# Mutations in an antibody Fv designed against SdhE

The target is the FAD assembly factor SdhE from unclassified Gammaproteobacteria.

Target sequence: MLVDNISKLRWRCRRGMRELDSVLINFLDNFFVDLNQEEKEMFASLLELPDPDLHSFILGNKLSDNEVLVNLLKLIRSSIKSIN

Starting Fv, with each chain numbered sequentially: VH: QVQLQQPGTELVKPGASVKLSCKASGYTSTRDAVHWVKQRPGQGLEWIGHISPEDDYTNYNEKFKRMATLTVDKSSSTAYMQLSSLTSEDSAVYYCARDNYDKYKSLVYWGQGTSVTVSS VL: EIQMTQTTSSLSASLGDRVTISCRASQDISKYLNWYQQKPDGTVKLLIYYADNLDSGVPSRFSGSGSGTDYSLTISNLEQEDIATYFCQQYYSDEFTFGGGTKLEIK

Here is the predicted structure of the unmutated complex.
Amino acid sequence: MLVDNISKLRWRCRRGMRELDSVLINFLDNFFVDLNQEEKEMFASLLELPDPDLHSFILGNKLSDNEVLVNLLKLIRSSIKSIN
Amino acid sequence: QVQLQQPGTELVKPGASVKLSCKASGYTSTRDAVHWVKQRPGQGLEWIGHISPEDDYTNYNEKFKRMATLTVDKSSSTAYMQLSSLTSEDSAVYYCARDNYDKYKSLVYWGQGTSVTVSS
Amino acid sequence: EIQMTQTTSSLSASLGDRVTISCRASQDISKYLNWYQQKPDGTVKLLIYYADNLDSGVPSRFSGSGSGTDYSLTISNLEQEDIATYFCQQYYSDEFTFGGGTKLEIK
Repeated sequence: MLVDNISKLRWRCRRGMRELDSVLINFLDNFFVDLNQEEKEMFASLLELPDPDLHSFILGNKLSDNEVLVNLLKLIRSSIKSIN
Repeated sequence: QVQLQQPGTELVKPGASVKLSCKASGYTSTRDAVHWVKQRPGQGLEWIGHISPEDDYTNYNEKFKRMATLTVDKSSSTAYMQLSSLTSEDSAVYYCARDNYDKYKSLVYWGQGTSVTVSS
Repeated sequence: EIQMTQTTSSLSASLGDRVTISCRASQDISKYLNWYQQKPDGTVKLLIYYADNLDSGVPSRFSGSGSGTDYSLTISNLEQEDIATYFCQQYYSDEFTFGGGTKLEIK
């Protein structure tokens, strides 16, 4: 499964937007392993979005009614504070 | 700014292997992948695969997966492609190129290509 | 694999013309498309990335457009140095593919 191939996920984290890429790669490298399977699958699905949608979720204010995605976004946004 | 150096020509016998080099000079990043592209005479460009120096992740065009092996030596900033069991259909120019982290995996820097001739 | 089709393999035009080169993907590629120029001596250069972004140093007479499956490269005010073969390339999938190329010649 894709969620078992960290290097492939890292390749897909590269979007060509410096700030977005840093957030995604930092999360993958430092927090992804602690996710449950459903959260891991949601992260992989998130990487399938076009760049504008992904940017809006990660760095913008886009909301979702999917509970797994809401919780995942909280974790990703919390990890931004650790990039310092 | 980045320059990619490739040898100009390689002469190889059918059935043999060849190891092509691509040496980067100037500023480079381990985030930028090295890609290899084939072009037969009078034909278009064919993507062979890439290698990411950061974690040695490779991805291949299925057509080339059985014959191409991509490696990188980070200490010398040199990427390699080994091609095995060569036939006359493998006579081509082989380019290396580096993508750019900030430009959506676009192939920004290109070598001048190595012309490989397979003849008996 | 995602097939990239450039139906026009060769194109003749006059200096000063406006030319458009088309590229079609076998599926929606969400603007994950680049354009390259290959000069007659074999030198390859990136022109356009992410469908419509002009790479630095590329003359503004080059432009890209498109979305979904249909993309195009436009060269306005054609110049002698624009004699080249032009390739589109998708990076939507992990396996990159190029179009077959469109060779541009000056009448």

All structures and binding effects described here are computed estimates, not experimental measurements.

## Round 1

With heavy D99N, the binder is predicted to bind about as well as before. The CDR-H3 aspartate forms a salt bridge with target R14, whereas the neutral asparagine only grazes target W11. Heavy R31 also loses its backbone hydrogen bond to R14, but heavy E54 takes over the salt bridge, which may compensate. The starting design remains the incumbent.

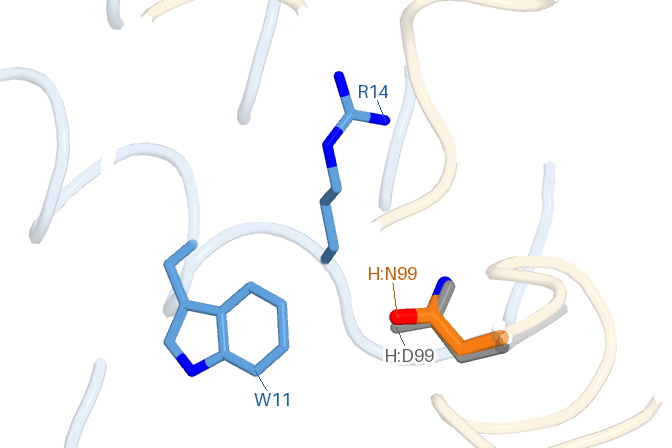
Heavy D99N with target W11 and R14, showing the old side chain in gray, the new in orange and target residues in blue. The close-ups each come from a single predicted structure, whose polar contacts are dashed; only those that persist from model to model count as bonds in the text.

## Round 2

The light Y32T variant is modelled as neither appreciably stronger nor weaker than the incumbent, and is not kept. The CDR-L1 tyrosine hydrogen-bonds to target R15 and D51, while the shorter threonine makes no lasting contact. These bonds apparently contribute little net affinity in the model.

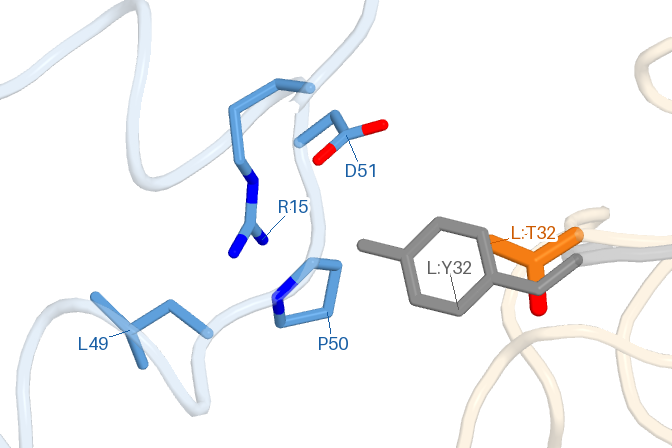
Light Y32T with target R15, L49, P50 and D51.

## Round 3

Should the binder carry heavy H50M + light D94W, its predicted affinity falls sharply, and the pair is dropped. In the incumbent, heavy H50 lies against target W11, and light D94 forms salt bridges with target K8 and R12. The variant cannot be placed reliably. Replacing the acid with a bulky neutral ring is a plausible cause, but neither mutation is tested alone.

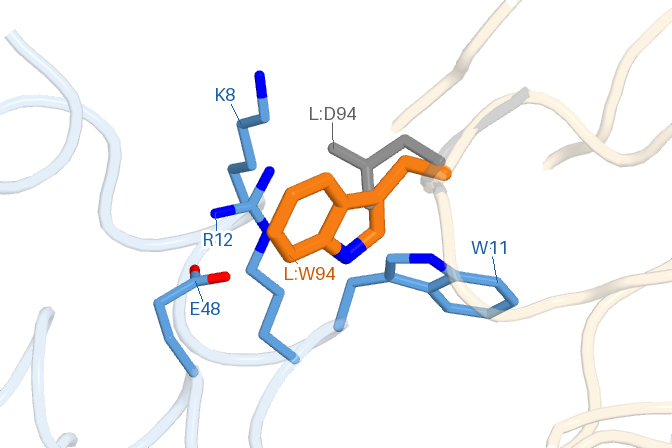
Light D94W, overlaid on the earlier design's pose, with target K8, W11, R12 and E48.

## Round 4

With heavy R31E + Y57N + Y101D, the modelled interaction suffers greatly, so the incumbent stands. Originally, R31 makes a backbone hydrogen bond to target R14, Y57 covers target S7, K8 and W11, and Y101 rests on target R14 and D21. The variant's binding geometry is uncertain. Lost aromatic packing may be responsible, although adding acids evidently does not guarantee a gain against this basic surface.

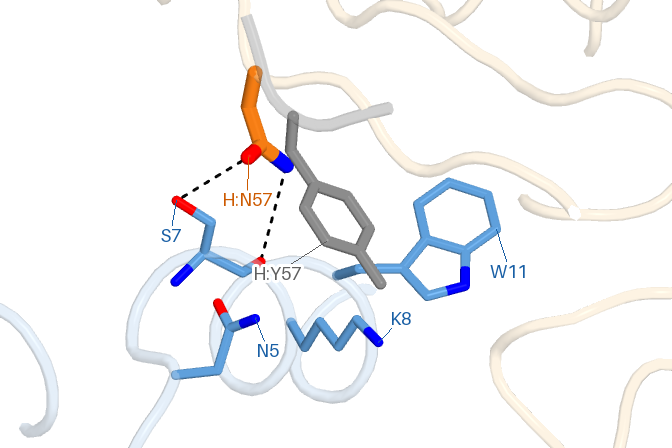
Heavy Y57N with target N5, S7, K8 and W11.

## Round 5

Heavy D32Y + heavy E54D + light Y32H likely makes a looser binder and is discarded. The new heavy Y32 brushes target R14, and D54 pairs with target R10. Light H32 touches target P50 but gives up the tyrosine's hydrogen bonds. Elsewhere, CDR-H3 gains backbone bonds to target G16, while heavy D102 loses target R18 and heavy D55 loses its bond to target S7. Since round 2 tolerates removing the light tyrosine, the wider rearrangement may matter more.

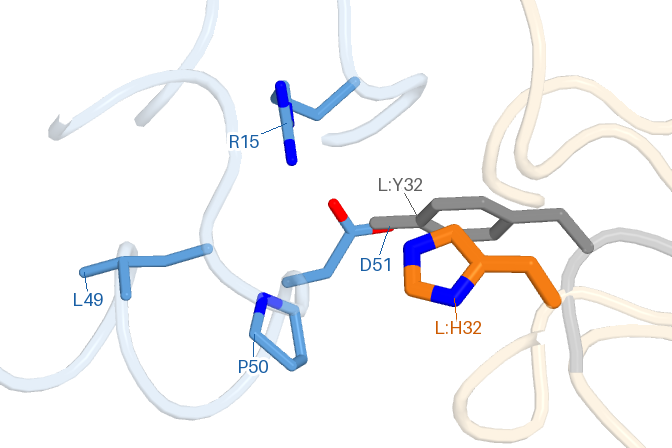
Light Y32H with target R15, L49, P50 and D51.

## Round 6

The light S30N + F96L variant is predicted to perform worse than the incumbent and is set aside. N30 sits more fully against target P50 than the serine does, but L96 loses the phenylalanine's contact with target W11. Removing an aromatic partner from that tryptophan is the likelier cost, though the mutations are not separated.

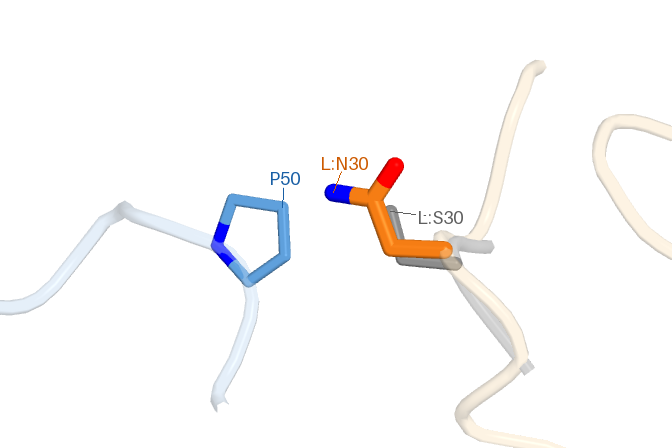
Light S30N with target P50.

## Round 7

With heavy D99N + light Y50E, the model suggests less avid binding, and neither mutation is kept. Heavy E54 again replaces D99 as the partner of target R14, while heavy Y101 and Y104 lose packing. In CDR-L2, a tyrosine that skims target D51 and P52 becomes an acid close to D51. Because D99N alone is neutral, repulsion from E50 is a reasonable explanation.

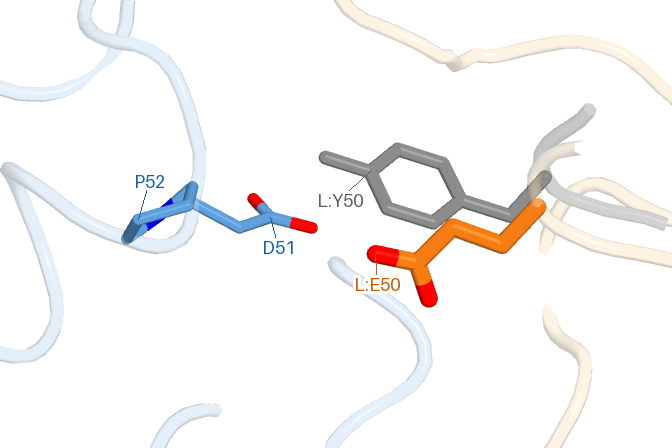
Light Y50E with target D51 and P52.

## Round 8

The heavy H50L + K105V variant is computed to be a much weaker binder, leaving the incumbent in place. Both original residues contact target W11, and K105 also hydrogen-bonds to its backbone and lies along target R14. No dependable complex emerges. The aliphatic replacements may fit the tryptophan poorly, and valine's side chain cannot donate a hydrogen bond.

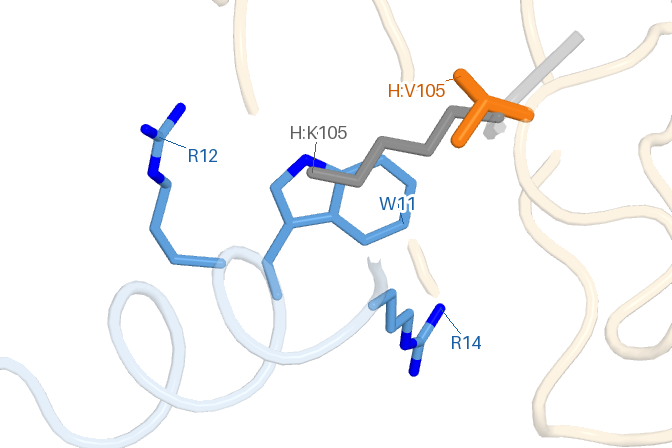
Heavy K105V with target W11, R12 and R14.

## Round 9

Should the binder carry heavy Y104N + K105I, its affinity is expected to fall, and the pair is dropped. Y104 covers target R15, G16 and M17, whereas asparagine only grazes R15 and G16. I105 still touches target W11 but loses the backbone bond and the contact with target R14. Light F96 also leaves W11, and heavy E54 replaces heavy D55 at target R10. Thinner packing around the tryptophan and the nearby loop plausibly explains the decline.

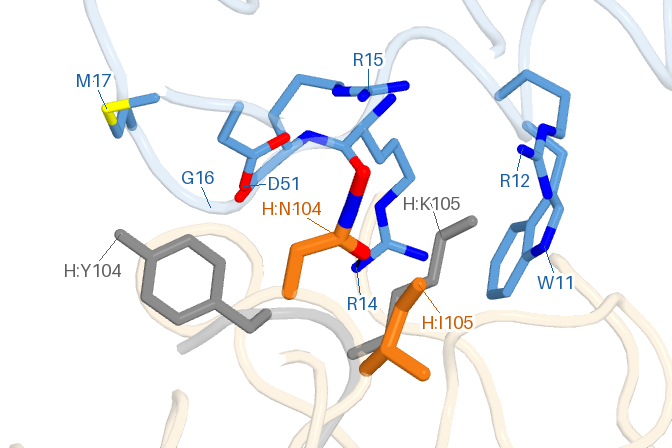
Heavy Y104N + K105I with target W11, R14, R15, G16 and M17.

## Round 10

With heavy Y104P + light D55Q, the predicted interaction benefits, and this variant becomes the incumbent. Proline sits against target R14, R15 and G16, trading the tyrosine's contact with M17 for one with R14. Heavy Y101 and K105 both withdraw from R14. Light position 55 makes no persistent contact before or after. Proline may stiffen CDR-H3 in a suitable shape, but its contribution is not isolated.

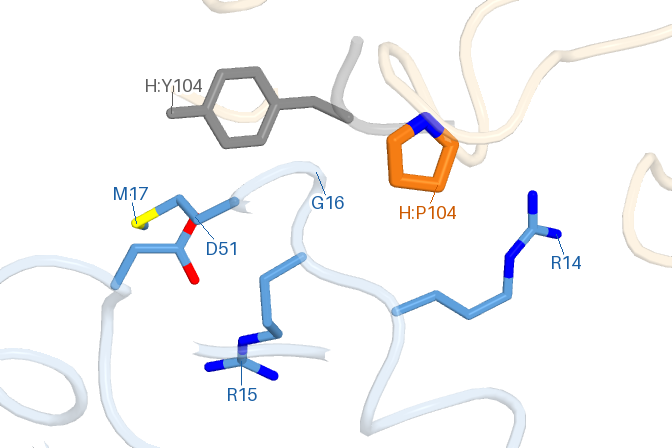
Heavy Y104P with target R14, R15, G16, M17 and D51.

## Round 11

Heavy Y101N likely makes a tighter binder and is carried forward. In the incumbent, Y101 now rests against target R18, while the asparagine only lightly touches target R14, G16 and D21. These contacts do not explain the gain, though a smaller polar residue may suit the proline-containing loop.

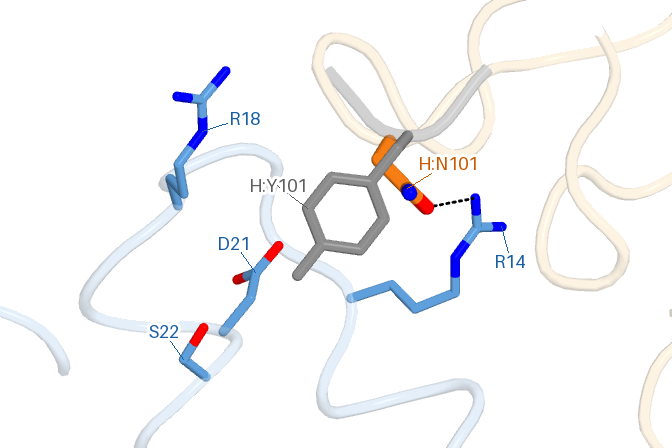
Heavy Y101N with target R14, R18, D21 and S22.

## Round 12

The heavy N100E + heavy K105S + light D94H variant is predicted to perform far worse than the incumbent and is discarded. N100 is marginal to target R14, but K105 holds target W11, and D94 pairs with target K8 and R12. The model finds no trustworthy placement. Losing the long lysine and the acid together probably matters, although their shares are unknown.

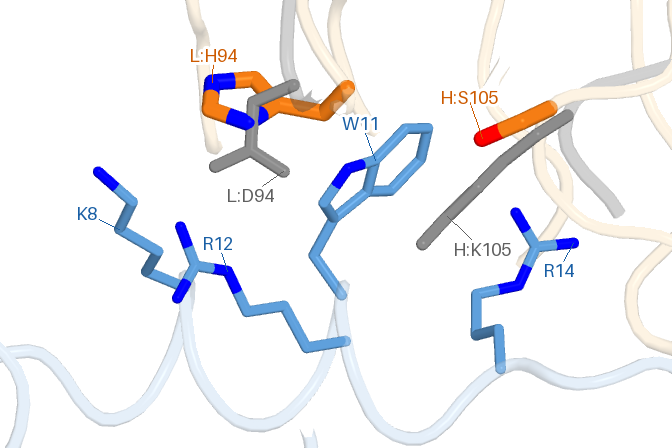
Light D94H + heavy K105S, overlaid on the earlier design's pose, with target K8, W11, R12 and R14.

## Round 13

With light N53R, the binder is expected to bind much as before, and the incumbent stays. Neither side chain at this CDR-L2 position engages the target consistently, so the added charge presumably has nothing to act on.

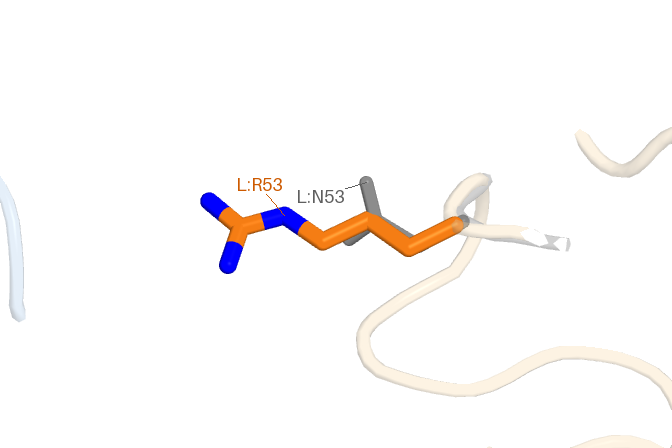
Light N53R, with no target residue near enough to be drawn.

## Round 14

The heavy E54Q + D55N variant is modelled as a far weaker binder and is not kept. Position 54 only skims target R10 in either form. D55, however, forms a salt bridge with R10 and a hydrogen bond to target S7, and asparagine retains neither. Amides preserve size while removing charge, which suggests that R10 needs an acidic partner in CDR-H2.

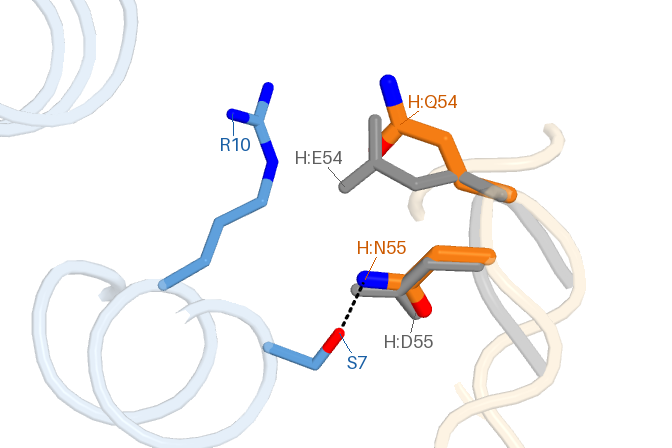
Heavy E54Q + D55N with target S7 and R10.

## Round 15

Should the binder carry light S30Y + Y92K + E95D, its predicted affinity rises, and all three mutations enter the incumbent. Residue 30 contacts target P50 before and after, while positions 92 and 95 make no sustained contact. Heavy H35 regains its packing against target W11. An aromatic ring is a good partner for proline, but indirect effects from CDR-L3 could equally account for the gain.

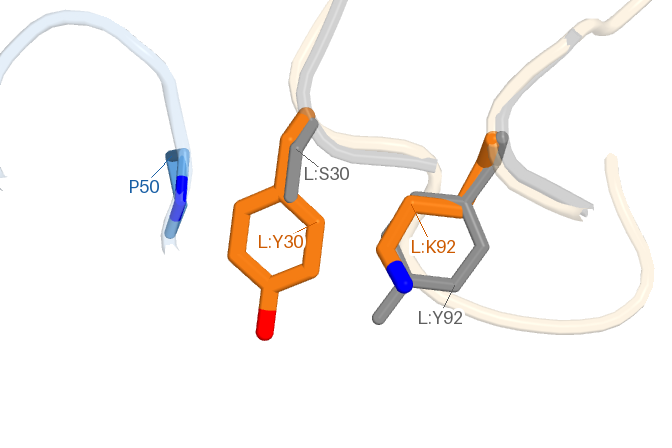
Light S30Y + Y92K with target P50.

## Round 16

With heavy Y57E + heavy K105Y + light Y50R, the computed interaction suffers severely, and the incumbent is retained. The mutations replace the ring covering target S7, K8 and W11, the lysine bonded to W11, and a tyrosine at the edge of target D51 and P52. The resulting complex is too uncertain to interpret, but disruption around W11 is a plausible cause.

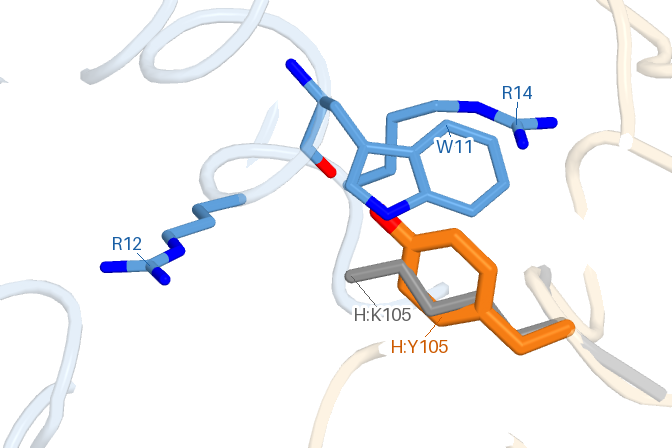
Heavy K105Y with target W11, R12 and R14.

## Final design and target preferences

The best design is the round 15 variant, carrying heavy Y101N + Y104P and light S30Y + D55Q + Y92K + E95D. It is predicted to bind far better than the start, with a confidently modelled interface.

Final sequence: VH: QVQLQQPGTELVKPGASVKLSCKASGYTSTRDAVHWVKQRPGQGLEWIGHISPEDDYTNYNEKFKRMATLTVDKSSSTAYMQLSSLTSEDSAVYYCARDNNDKPKSLVYWGQGTSVTVSS VL: EIQMTQTTSSLSASLGDRVTISCRASQDIYKYLNWYQQKPDGTVKLLIYYADNLQSGVPSRFSGSGSGTDYSLTISNLEQEDIATYFCQQYKSDDFTFGGGTKLEIK

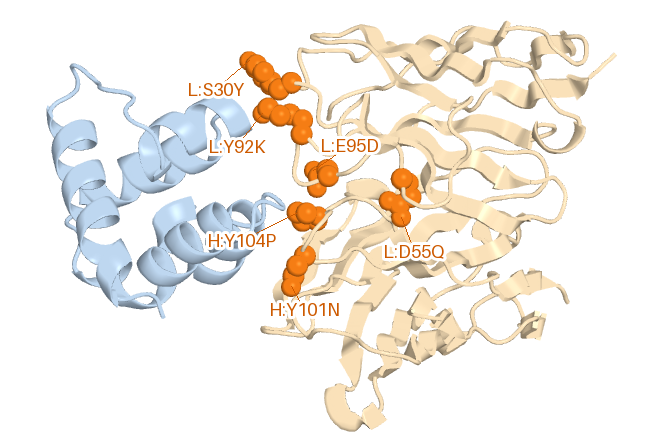
The final complex, with the target in pale blue, the binder in pale orange and side chains that differ from the start as orange spheres.

The predictions favor enclosing target W11 with small heavy A33, the rings of heavy H35, H50, Y57 and light F96, and heavy K105, which also bonds to its backbone. They favor acids facing the surrounding basic residues: heavy D55 at target R10, light D94 at target K8 and R12, and heavy D99 at target R14. D99 appears replaceable, perhaps because heavy E54 can substitute.

At the periphery, the favored design has compact CDR-H3 residues, N101 and P104, beside the target's R14–G16 loop, and light Y30 against target P50. Of these, only N101 is shown to help on its own. Light Y32T and N53R are tolerated without benefit.

The predictions argue against neutralizing the CDR-H2 acid pair or placing an acid beside target D51. Every variant altering heavy H50, Y57 or K105, or light D94 or F96, also fares worse. These positions are best preserved, although each is tested only alongside other mutations.